# Reading an Interface Through Substitutions: A Nanobody Against a DhaL Domain-Containing Protein

The target is the DhaL domain-containing protein from a Chloroflexota bacterium.

Target sequence: MDASMTERSPFKELDGNDLKRIFGAGTVWLERNAPFINSLNVFPVPDGDTGTNMLLTMQTAMRQANANHSPNAGEISAAISHGALLGARGNSGVILSQILRGMARGMDKREKIDATLFAEAGQARKN

Starting nanobody sequence: QVQLVESGGGVVQPGRSLRLSCAASGSSGSVLLAGWYRQAPGKQRELVASIMVRDGSTNYADSVKGRFTISRDNSKNTMYLQMNSLKPEDTAVYYCYAKYARIIRGGGLEAYDYWGQGTQVTVSS

Structure prediction before any mutation:
Amino acid sequence: MDASMTERSPFKELDGNDLKRIFGAGTVWLERNAPFINSLNVFPVPDGDTGTNMLLTMQTAMRQANANHSPNAGEISAAISHGALLGARGNSGVILSQILRGMARGMDKREKIDATLFAEAGQARKN
Amino acid sequence: QVQLVESGGGVVQPGRSLRLSCAASGSSGSVLLAGWYRQAPGKQRELVASIMVRDGSTNYADSVKGRFTISRDNSKNTMYLQMNSLKPEDTAVYYCYAKYARIIRGGGLEAYDYWGQGTQVTVSS
């Protein structure tokens, strides 16, 4: 298969419900791993609550996302980022909320996104 | 220290409009997000609308979507809630809310929540 065949290949589109599943799964992972994250000697100061603060931030984000019944990917990503900031705790929670804010800006209230756009939204927060 | 002061509440008939204002005073870091909560008698406080200060992104509760509009005048540090097509179910005390961040010693970020004292909105015939 030559590489040119993949340039315009159809991508599986992601809607708002797909985003809920993806970030929901990430929140479950974080719930299971928060104690491990708390034990790490990481930025900013290893005070034992980094994983817990990230979890609380994501739980509030998911509450906002799940309360929004729109299938629009842009609307759900905005609900996630607003919820994350509403629930943000500590330095790690604020940082996580800003990462999610950057990703939501890349999605710009679109009804659906493809996997390439999702990756580009994540990439944009690095700049 | 930040103070948030609401105004614009009152008694109106169903179907009418009100505009709430929230003026912020004082200084404490950068405002990240502002919003409105409401609490009806016997109910828990609920988010009505929120706005990201830097890019204007908005988020609304399903019960008010299409009827309420949140906005902010950055030059006056004032936030508004335009409430159209009011229903008796919108009767509540409305609180403005803001999340601020500032850089703390050691270079980290910390978040601070500020609340107004509330303004009564009553929708009844």

Every structure and binding outcome below is a computer prediction made on modeled complexes, not a laboratory measurement. Residues are numbered sequentially along each chain.

## Round 1: S50Y/S57N

Both substitutions fall in the binder's CDR2. In the template, Ser50 hydrogen-bonds to the target's His82. Ser57 reaches His82 through its backbone and its side chain, and its side chain also hydrogen-bonds to Arg101.

The pair ranks far lower, and the template stays. The model finds no reliable placement for either new residue. Tyr and Asn are both larger than Ser, so a plausible reason is lack of room beside His82.

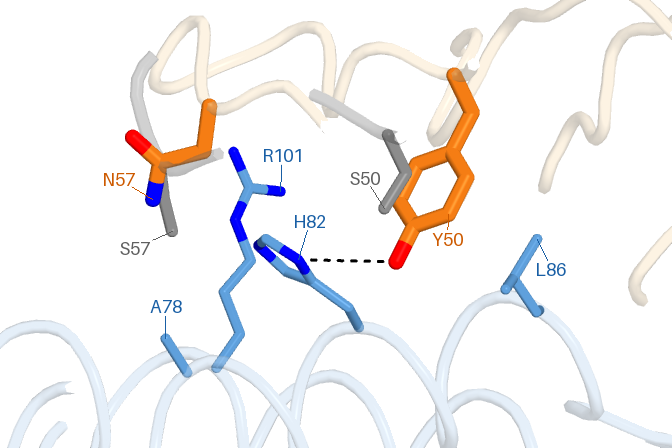
Close-up of S50Y/S57N, with the old side chains in gray, the new ones in orange and the target's Ala78, His82, Leu86 and Arg101 in blue. Each close-up shows one of several predicted models, with close polar atoms joined by dashes; the text follows the consensus of the predictions, so the two can differ.

## Round 2: M52N/A111P

Met52 in CDR2 packs against the target's Ser81, His82, Leu85 and Arg101. Ala111 in CDR3 makes only glancing contact with Ala88 and Val94.

Computed binding goes down sharply, so neither substitution is kept. Asn52 now just grazes His82, Leu85 and Arg101. Pro111 does gain packing on Arg89, Gly90 and Val94, but elsewhere the binder's Leu33 loses His82 and Asp62 loses its hydrogen bond to His69. Asn is polar and probably a poor replacement for Met against Leu85.

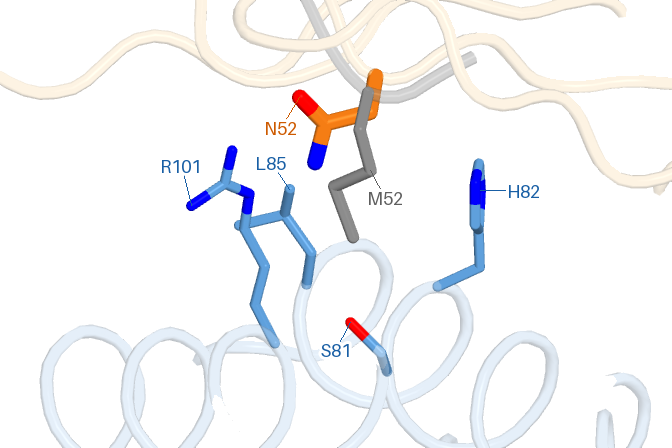
Close-up of M52N beside the target's Ser81, His82, Leu85 and Arg101.

## Round 3: S50R/G108V

Ser50 is tested again, still holding its hydrogen bond to His82. Gly108, in CDR3, lightly touches the target's Asn91.

The predicted effect is strongly negative, and the template is unchanged. Neither Arg50 nor Val108 settles into a dependable position. Both substitutions add bulk, and Arg also brings a positive charge, which may be more than these sites tolerate.

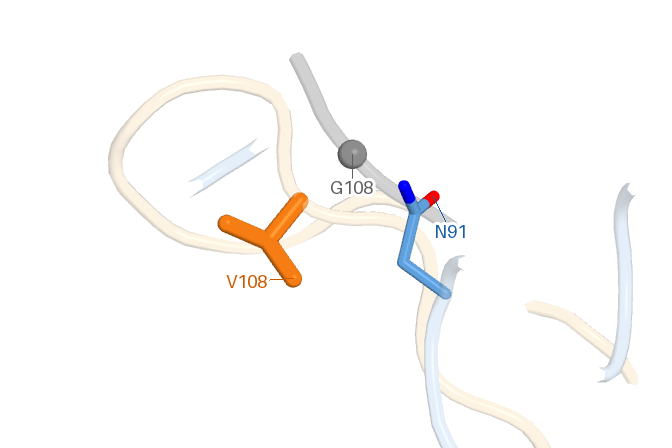
Close-up of G108V near the target's Asn91, with the variant laid onto the earlier design's pose.

## Round 4: L32F/G108T

Leu32, in CDR1, packs on the target's Leu85. Gly108 again offers only its slight contact with Asn91.

This pair is computed to be highly unfavorable and is dropped. No convincing pose emerges for Phe32 or Thr108. Phe is still nonpolar, so polarity cannot explain a problem at position 32; its larger ring may simply fit less well than Leu.

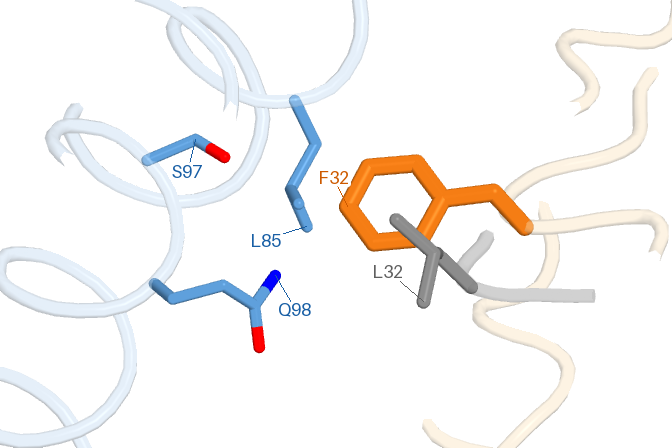
Close-up of L32F with the target's Leu85, Ser97 and Gln98.

## Round 5: A34M/D55W

Ala34, in CDR1, has no steady contact with the target. Asp55, in CDR2, forms salt bridges with the target's Arg101 and Arg105 and packs on Arg105.

The double substitution ranks higher, and both changes enter the template. Met34 still makes no steady contact. Trp55 gives up the salt bridges but packs on Ala78, Ala104, Arg105 and Asp108, and hydrogen-bonds to Asp108. Some contacts disappear elsewhere, including the salt bridge from the binder's Lys65 to Glu75. The broad aromatic surface of Trp may repay the lost charge pairing, although Met34's share is not isolated.

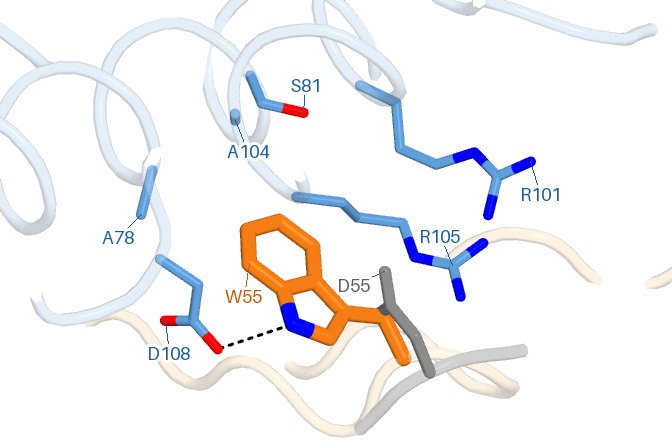
Close-up of D55W among the target's Ala78, Ser81, Arg101, Ala104, Arg105 and Asp108.

## Round 6: S50V/T58S/K99W/L109S

Ser50 still hydrogen-bonds to His82, and Thr58, also in CDR2, barely reaches that residue. In CDR3, Lys99 packs on Leu86 and its side chain hydrogen-bonds to the backbone of Ala88, despite lying near the like-charged Arg89. Leu109 packs on Val94, while its backbone hydrogen-bonds to Asn91.

The set ranks far below the template, which is retained. None of the new residues has a trustworthy modeled position. One likely contributor is Ser109, whose small polar side chain is a weak substitute for Leu against Val94.

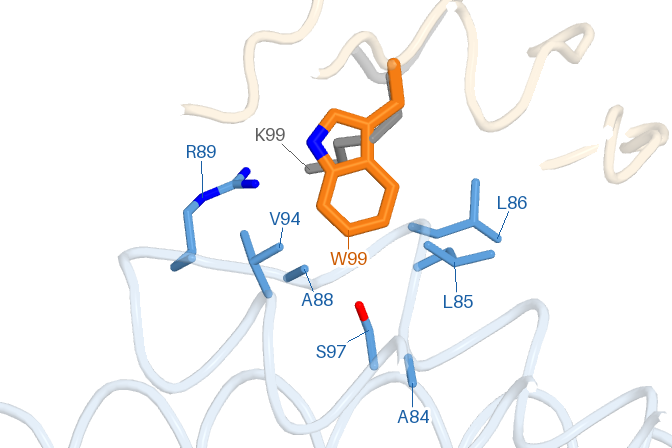
Close-up of K99W near the target's Leu85, Leu86, Ala88 and Arg89, with the variant laid onto the earlier design's pose.

## Round 7: L32F/L33R/Y97F/G108V

In CDR1, Leu32 packs on Leu85, and Leu33 on Leu85 and Leu86. Tyr97, in CDR3, packs on Leu86. Gly108 brushes Val45 and Asn91.

Computed binding drops steeply, and nothing is carried forward. The interface is not confidently modeled at any of the substituted positions. Arg33 would place a charge where Leu meets two nonpolar target leucines, a probable source of trouble, but the round cannot separate the effects of its members.

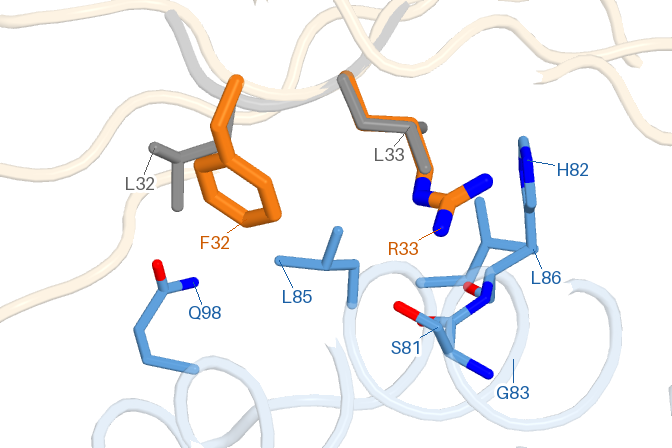
Close-up of L33R and L32F with the target's His82, Leu85, Leu86 and Gln98, with the variant laid onto the earlier design's pose.

## Round 8: S50E/S57N

Here Ser50 keeps its hydrogen bond to His82. Ser57 hydrogen-bonds to the same residue through both backbone and side chain, and packs on it as well.

The predicted effect is again strongly negative, leaving the template as it was. Glu50 and Asn57 lack a credible pose. Glu can form hydrogen bonds, but it is larger than Ser and charged, which may make it unsuitable here.

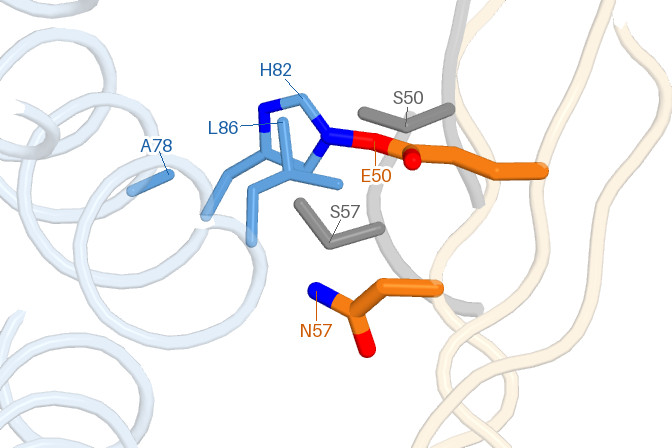
Close-up of S50E/S57N beside the target's Ala78, His82 and Leu86.

## Round 9: G108D/A111V

Gly108 touches Val45 and Asn91 lightly, and Ala111 does the same with Ala88 and Val94.

The pair is computed to be very unfavorable and is not adopted. Yet Asp108 packs on Val45 and gains a hydrogen bond to Asn91, while Val111 adds only a faint contact with Gly90. Farther away, the binder's Trp55 loses its packing on Ala78, Ala104 and Arg105 and picks up Arg101. That loss may outweigh the local gains, though the contacts do not fully explain so large a fall.

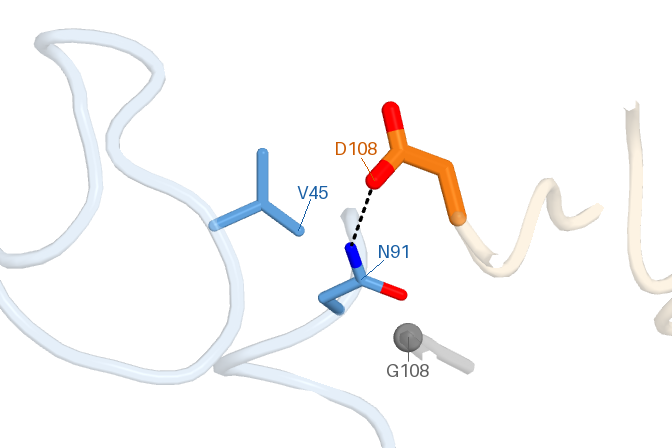
Close-up of G108D with the target's Val45 and Asn91.

## Round 10: L33A/I51L

Leu33 packs on Leu85 and Leu86. Ile51, in CDR2, scarcely contacts His82.

This combination ranks much lower, and the template stands. The model cannot place Ala33 or Leu51 with confidence. Ala has far less nonpolar surface than Leu, so lost packing at position 33 is a reasonable inference.

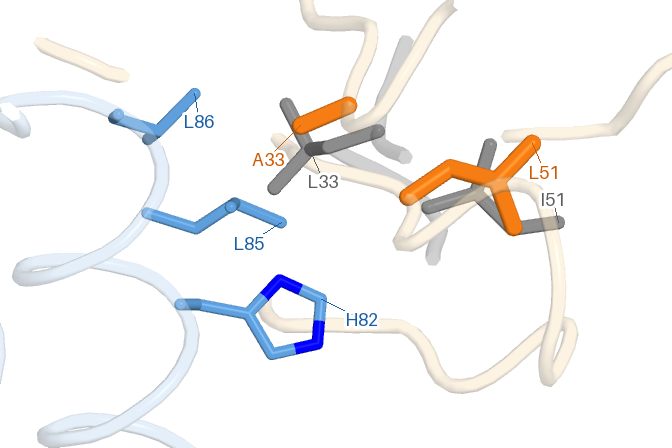
Close-up of L33A/I51L near the target's His82, Leu85 and Leu86.

## Round 11: L33F/S50R/I51F/E110M

Leu33 again covers Leu85 and Leu86, Ser50 hydrogen-bonds to His82, and Ile51 grazes His82. Glu110, in CDR3, has marginal contact with Gly90, Asn91 and Val94.

Computed binding goes down by a large margin, and all the substitutions are discarded. No firm position is predicted for any of them. Phe33, Arg50 and Phe51 are each larger than the residue they replace, so crowding is a possible cause; the part played by Met110 is unknown.

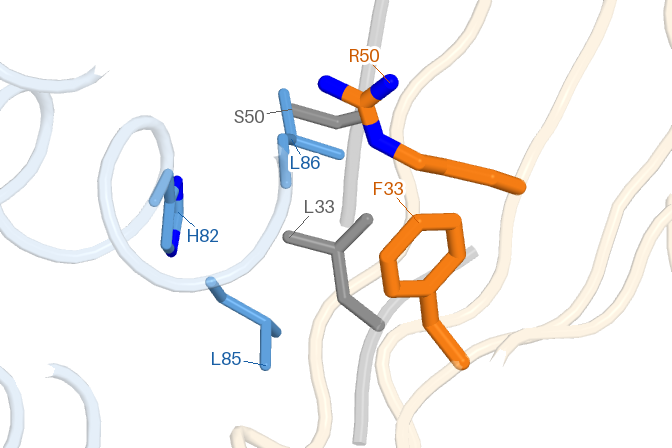
Close-up of L33F and S50R with the target's His82, Leu85 and Leu86.

## Round 12: T58S/Y97F/L109V/A111P

Thr58 barely touches His82, and Tyr97 packs on Leu86. Leu109 packs on Val94 and hydrogen-bonds to Asn91 through its backbone. Ala111 has only light contact with Ala88 and Val94.

The predicted effect is positive, and all these substitutions join the template. Ser58, Phe97 and Val109 preserve the contacts of their predecessors. Pro111 changes more, packing on Arg89, Gly90 and Val94. Elsewhere, the binder's Tyr37 gains Leu86, Trp55 gains Arg101 and Glu110 gains Gly90. Proline's added nonpolar surface may help, but the four changes are not tested separately.

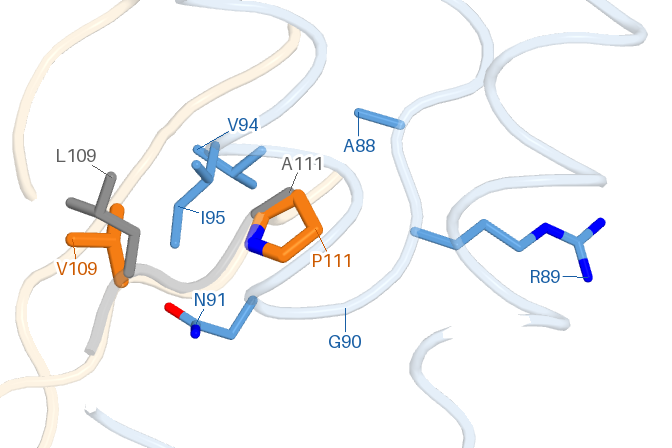
Close-up of L109V and A111P with the target's Ala88, Arg89, Gly90, Asn91 and Val94.

## Round 13: W55D/F97Y/V109L/P111A

These substitutions restore earlier residues. Trp55 now packs on Ala78, Arg101, Ala104, Arg105 and Asp108. Phe97 packs on Leu86, Val109 contacts Val94 and Asn91, and Pro111 lies against Arg89, Gly90 and Val94.

The variant ranks lower, so the template keeps its newer residues. Asp55 recovers a salt bridge with Arg105 but none of Trp's broad packing. Tyr97 and Leu109 retain the local contacts, whereas Ala111 falls back to slight ones. New hydrogen bonds from the binder's Asp62 and Lys65 do not compensate. Lost nonpolar surface at positions 55 and 111 is the likeliest reason.

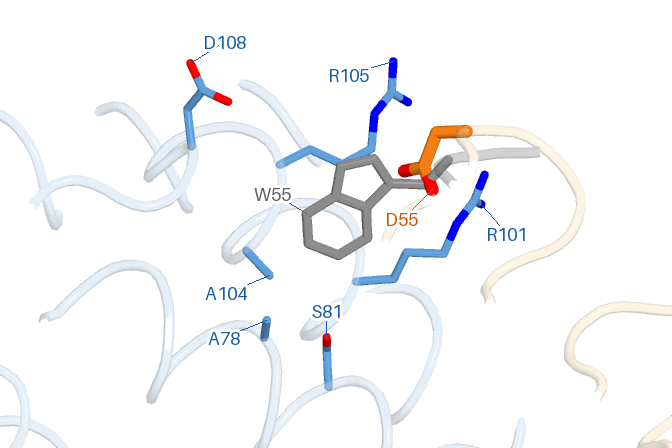
Close-up of W55D among the target's Ala78, Arg101, Ala104, Arg105 and Asp108.

## Round 14: M52F/K99W

Met52 packs on Ser81, His82, Leu85 and Arg101. Lys99 packs on Leu86, and its side chain hydrogen-bonds to the backbone of Leu86 and Ala88.

The pair is computed to be strongly unfavorable, and the template remains. Neither aromatic residue gains a believable placement. Trp99 lacks the flexible, charged end of Lys, so it probably cannot replace those backbone hydrogen bonds.

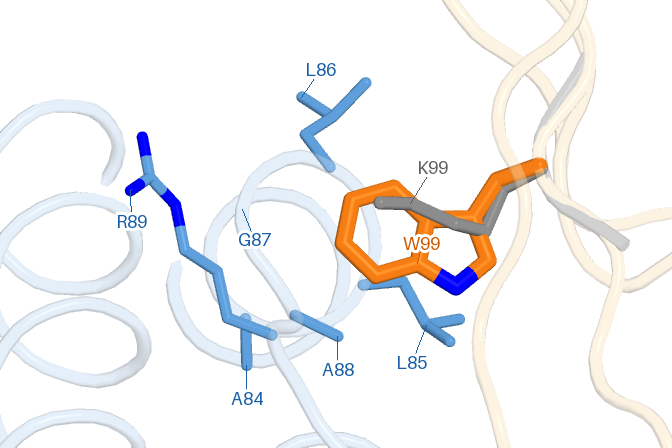
Close-up of K99W with the target's Leu85, Leu86, Ala88 and Arg89, with the variant laid onto the earlier design's pose.

## Round 15: G108R/P111K

Gly108 skims Val45 and Asn91, while Pro111 packs on Arg89, Gly90 and Val94.

Computed binding falls heavily, and both substitutions are rejected. The modeled positions of Arg108 and Lys111 are unreliable. Lys111 would bring a positive charge toward the target's Arg89, where repulsion is a sensible suspicion.

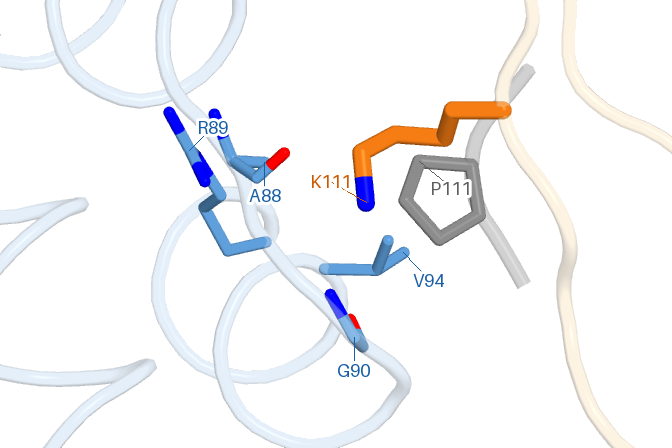
Close-up of P111K beside the target's Ala88, Arg89, Gly90 and Val94.

## Round 16: K99R/V109A

Lys99 combines packing on Leu86 with side-chain hydrogen bonds to the backbone of Leu86 and Ala88. Val109 packs on Val94 and uses its backbone to hydrogen-bond to Asn91.

This more conservative pair still ranks lower, and the template is kept. Arg99 hydrogen-bonds to the backbone of Leu85, Leu86 and Ala88 but loses its packing on Leu86. Ala109 keeps the backbone hydrogen bond and loses Val94. Trp55 also gives up Ala78 and Arg101. Ala's smaller side chain likely explains the lost packing at position 109.

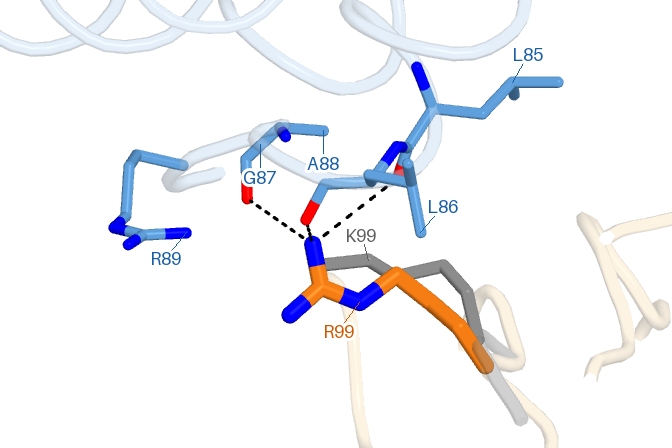
Close-up of K99R with the target's Leu85, Leu86, Gly87, Ala88 and Arg89.

## Round 17: S50F/P111W

Ser50 supplies its hydrogen bond to His82, and Pro111 its packing on Arg89, Gly90 and Val94.

The predicted effect is strongly negative, with no change to the template. Phe50 and Trp111 have no well-supported pose. Phe cannot make the side-chain hydrogen bond that Ser makes, and both newcomers are much bulkier than the residues they replace.

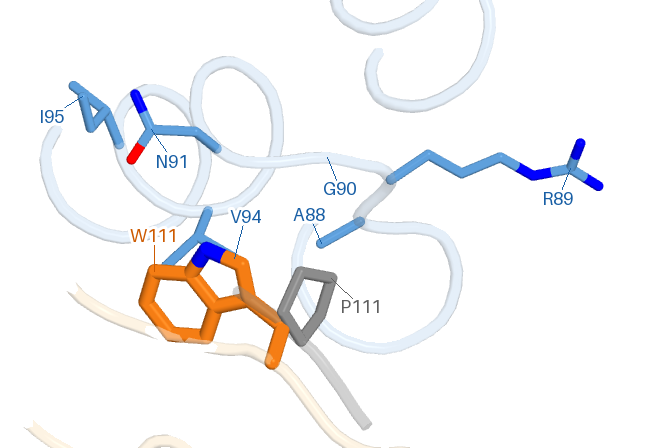
Close-up of P111W near the target's Arg89, Gly90, Asn91 and Val94, with the variant laid onto the earlier design's pose.

## Round 18: M52I/R54D

Met52 packs on Ser81, His82, Leu85 and Arg101. Its CDR2 neighbor Arg54 sits close to the target's Arg101, positive charge facing positive charge.

The pair ranks higher, and both substitutions are accepted. Ile52 keeps all of Met's packing partners. Asp54 packs on Arg101 and forms a salt bridge with it. Replacing like charges with opposite ones is the clearest likely benefit, although Ile52 may contribute. A few contacts are lost elsewhere, including Trp55 with Arg101.

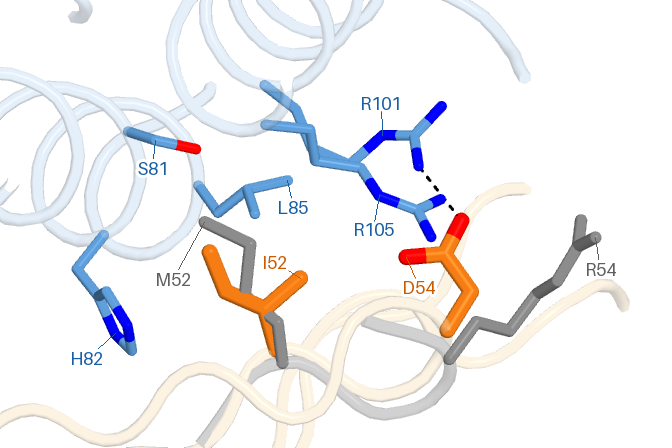
Close-up of M52I/R54D with the target's Ser81, His82, Leu85, Arg101 and Arg105.

## The Final Design

The best design is the product of round 18. It carries A34M, M52I, R54D, D55W, T58S, Y97F, L109V and A111P, and is predicted to rank far above the starting nanobody.

Final nanobody sequence: QVQLVESGGGVVQPGRSLRLSCAASGSSGSVLLMGWYRQAPGKQRELVASIIVDWGSSNYADSVKGRFTISRDNSKNTMYLQMNSLKPEDTAVYYCFAKYARIIRGGGVEPYDYWGQGTQVTVSS

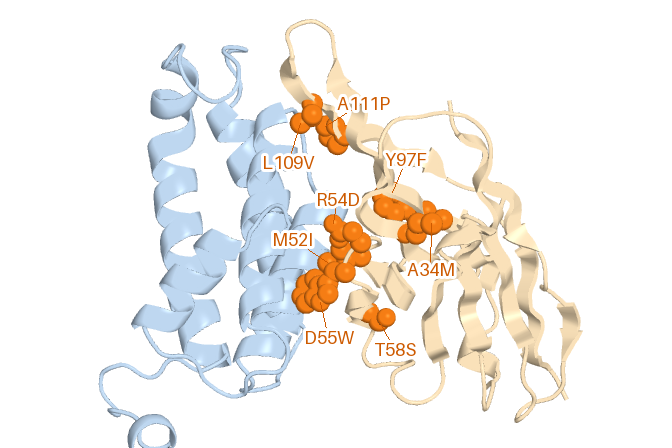
The whole final complex, with the target in pale blue, the binder in pale orange and the side chains that differ from the start as orange spheres.

## What This Target Wants from a Binder

The predictions favor a nonpolar center against the target's Leu85 and Leu86. Binder positions 32 and 33 look best as Leu: Phe fails at both, and Arg and Ala fail at 33, though always alongside other changes. Position 97 accepts an aromatic residue, with Tyr and Phe both packing on Leu86. Position 52 favors a nonpolar, nonaromatic side chain, Met or Ile, over Asn or Phe.

Around His82, small Ser residues at 50 and 57 are favored. Every replacement tried there is larger and ranks far lower, but none is tested alone.

Near Arg101 and Arg105, the predictions favor an acidic residue at 54 and a broad aromatic one at 55. Asp at 55 can form salt bridges, yet the variants carrying Trp rank higher.

Along CDR3, Lys99 suits the exposed backbone of Leu86 and Ala88; Arg fares worse and Trp much worse in their combinations. Gly108 is best left without a side chain, since every substitution tried there accompanies a large drop. Position 109 favors Val or Leu against Val94, rather than Ala or Ser. Pro111 appears useful beside Arg89, Gly90 and Val94, but it does not rescue the variant with Asn52.

The main things to avoid are extra bulk at 50, 57 and 108, charge against the leucines, and positive charge facing the target's arginines. Because most substitutions are tested together, these remain guides to be checked one position at a time.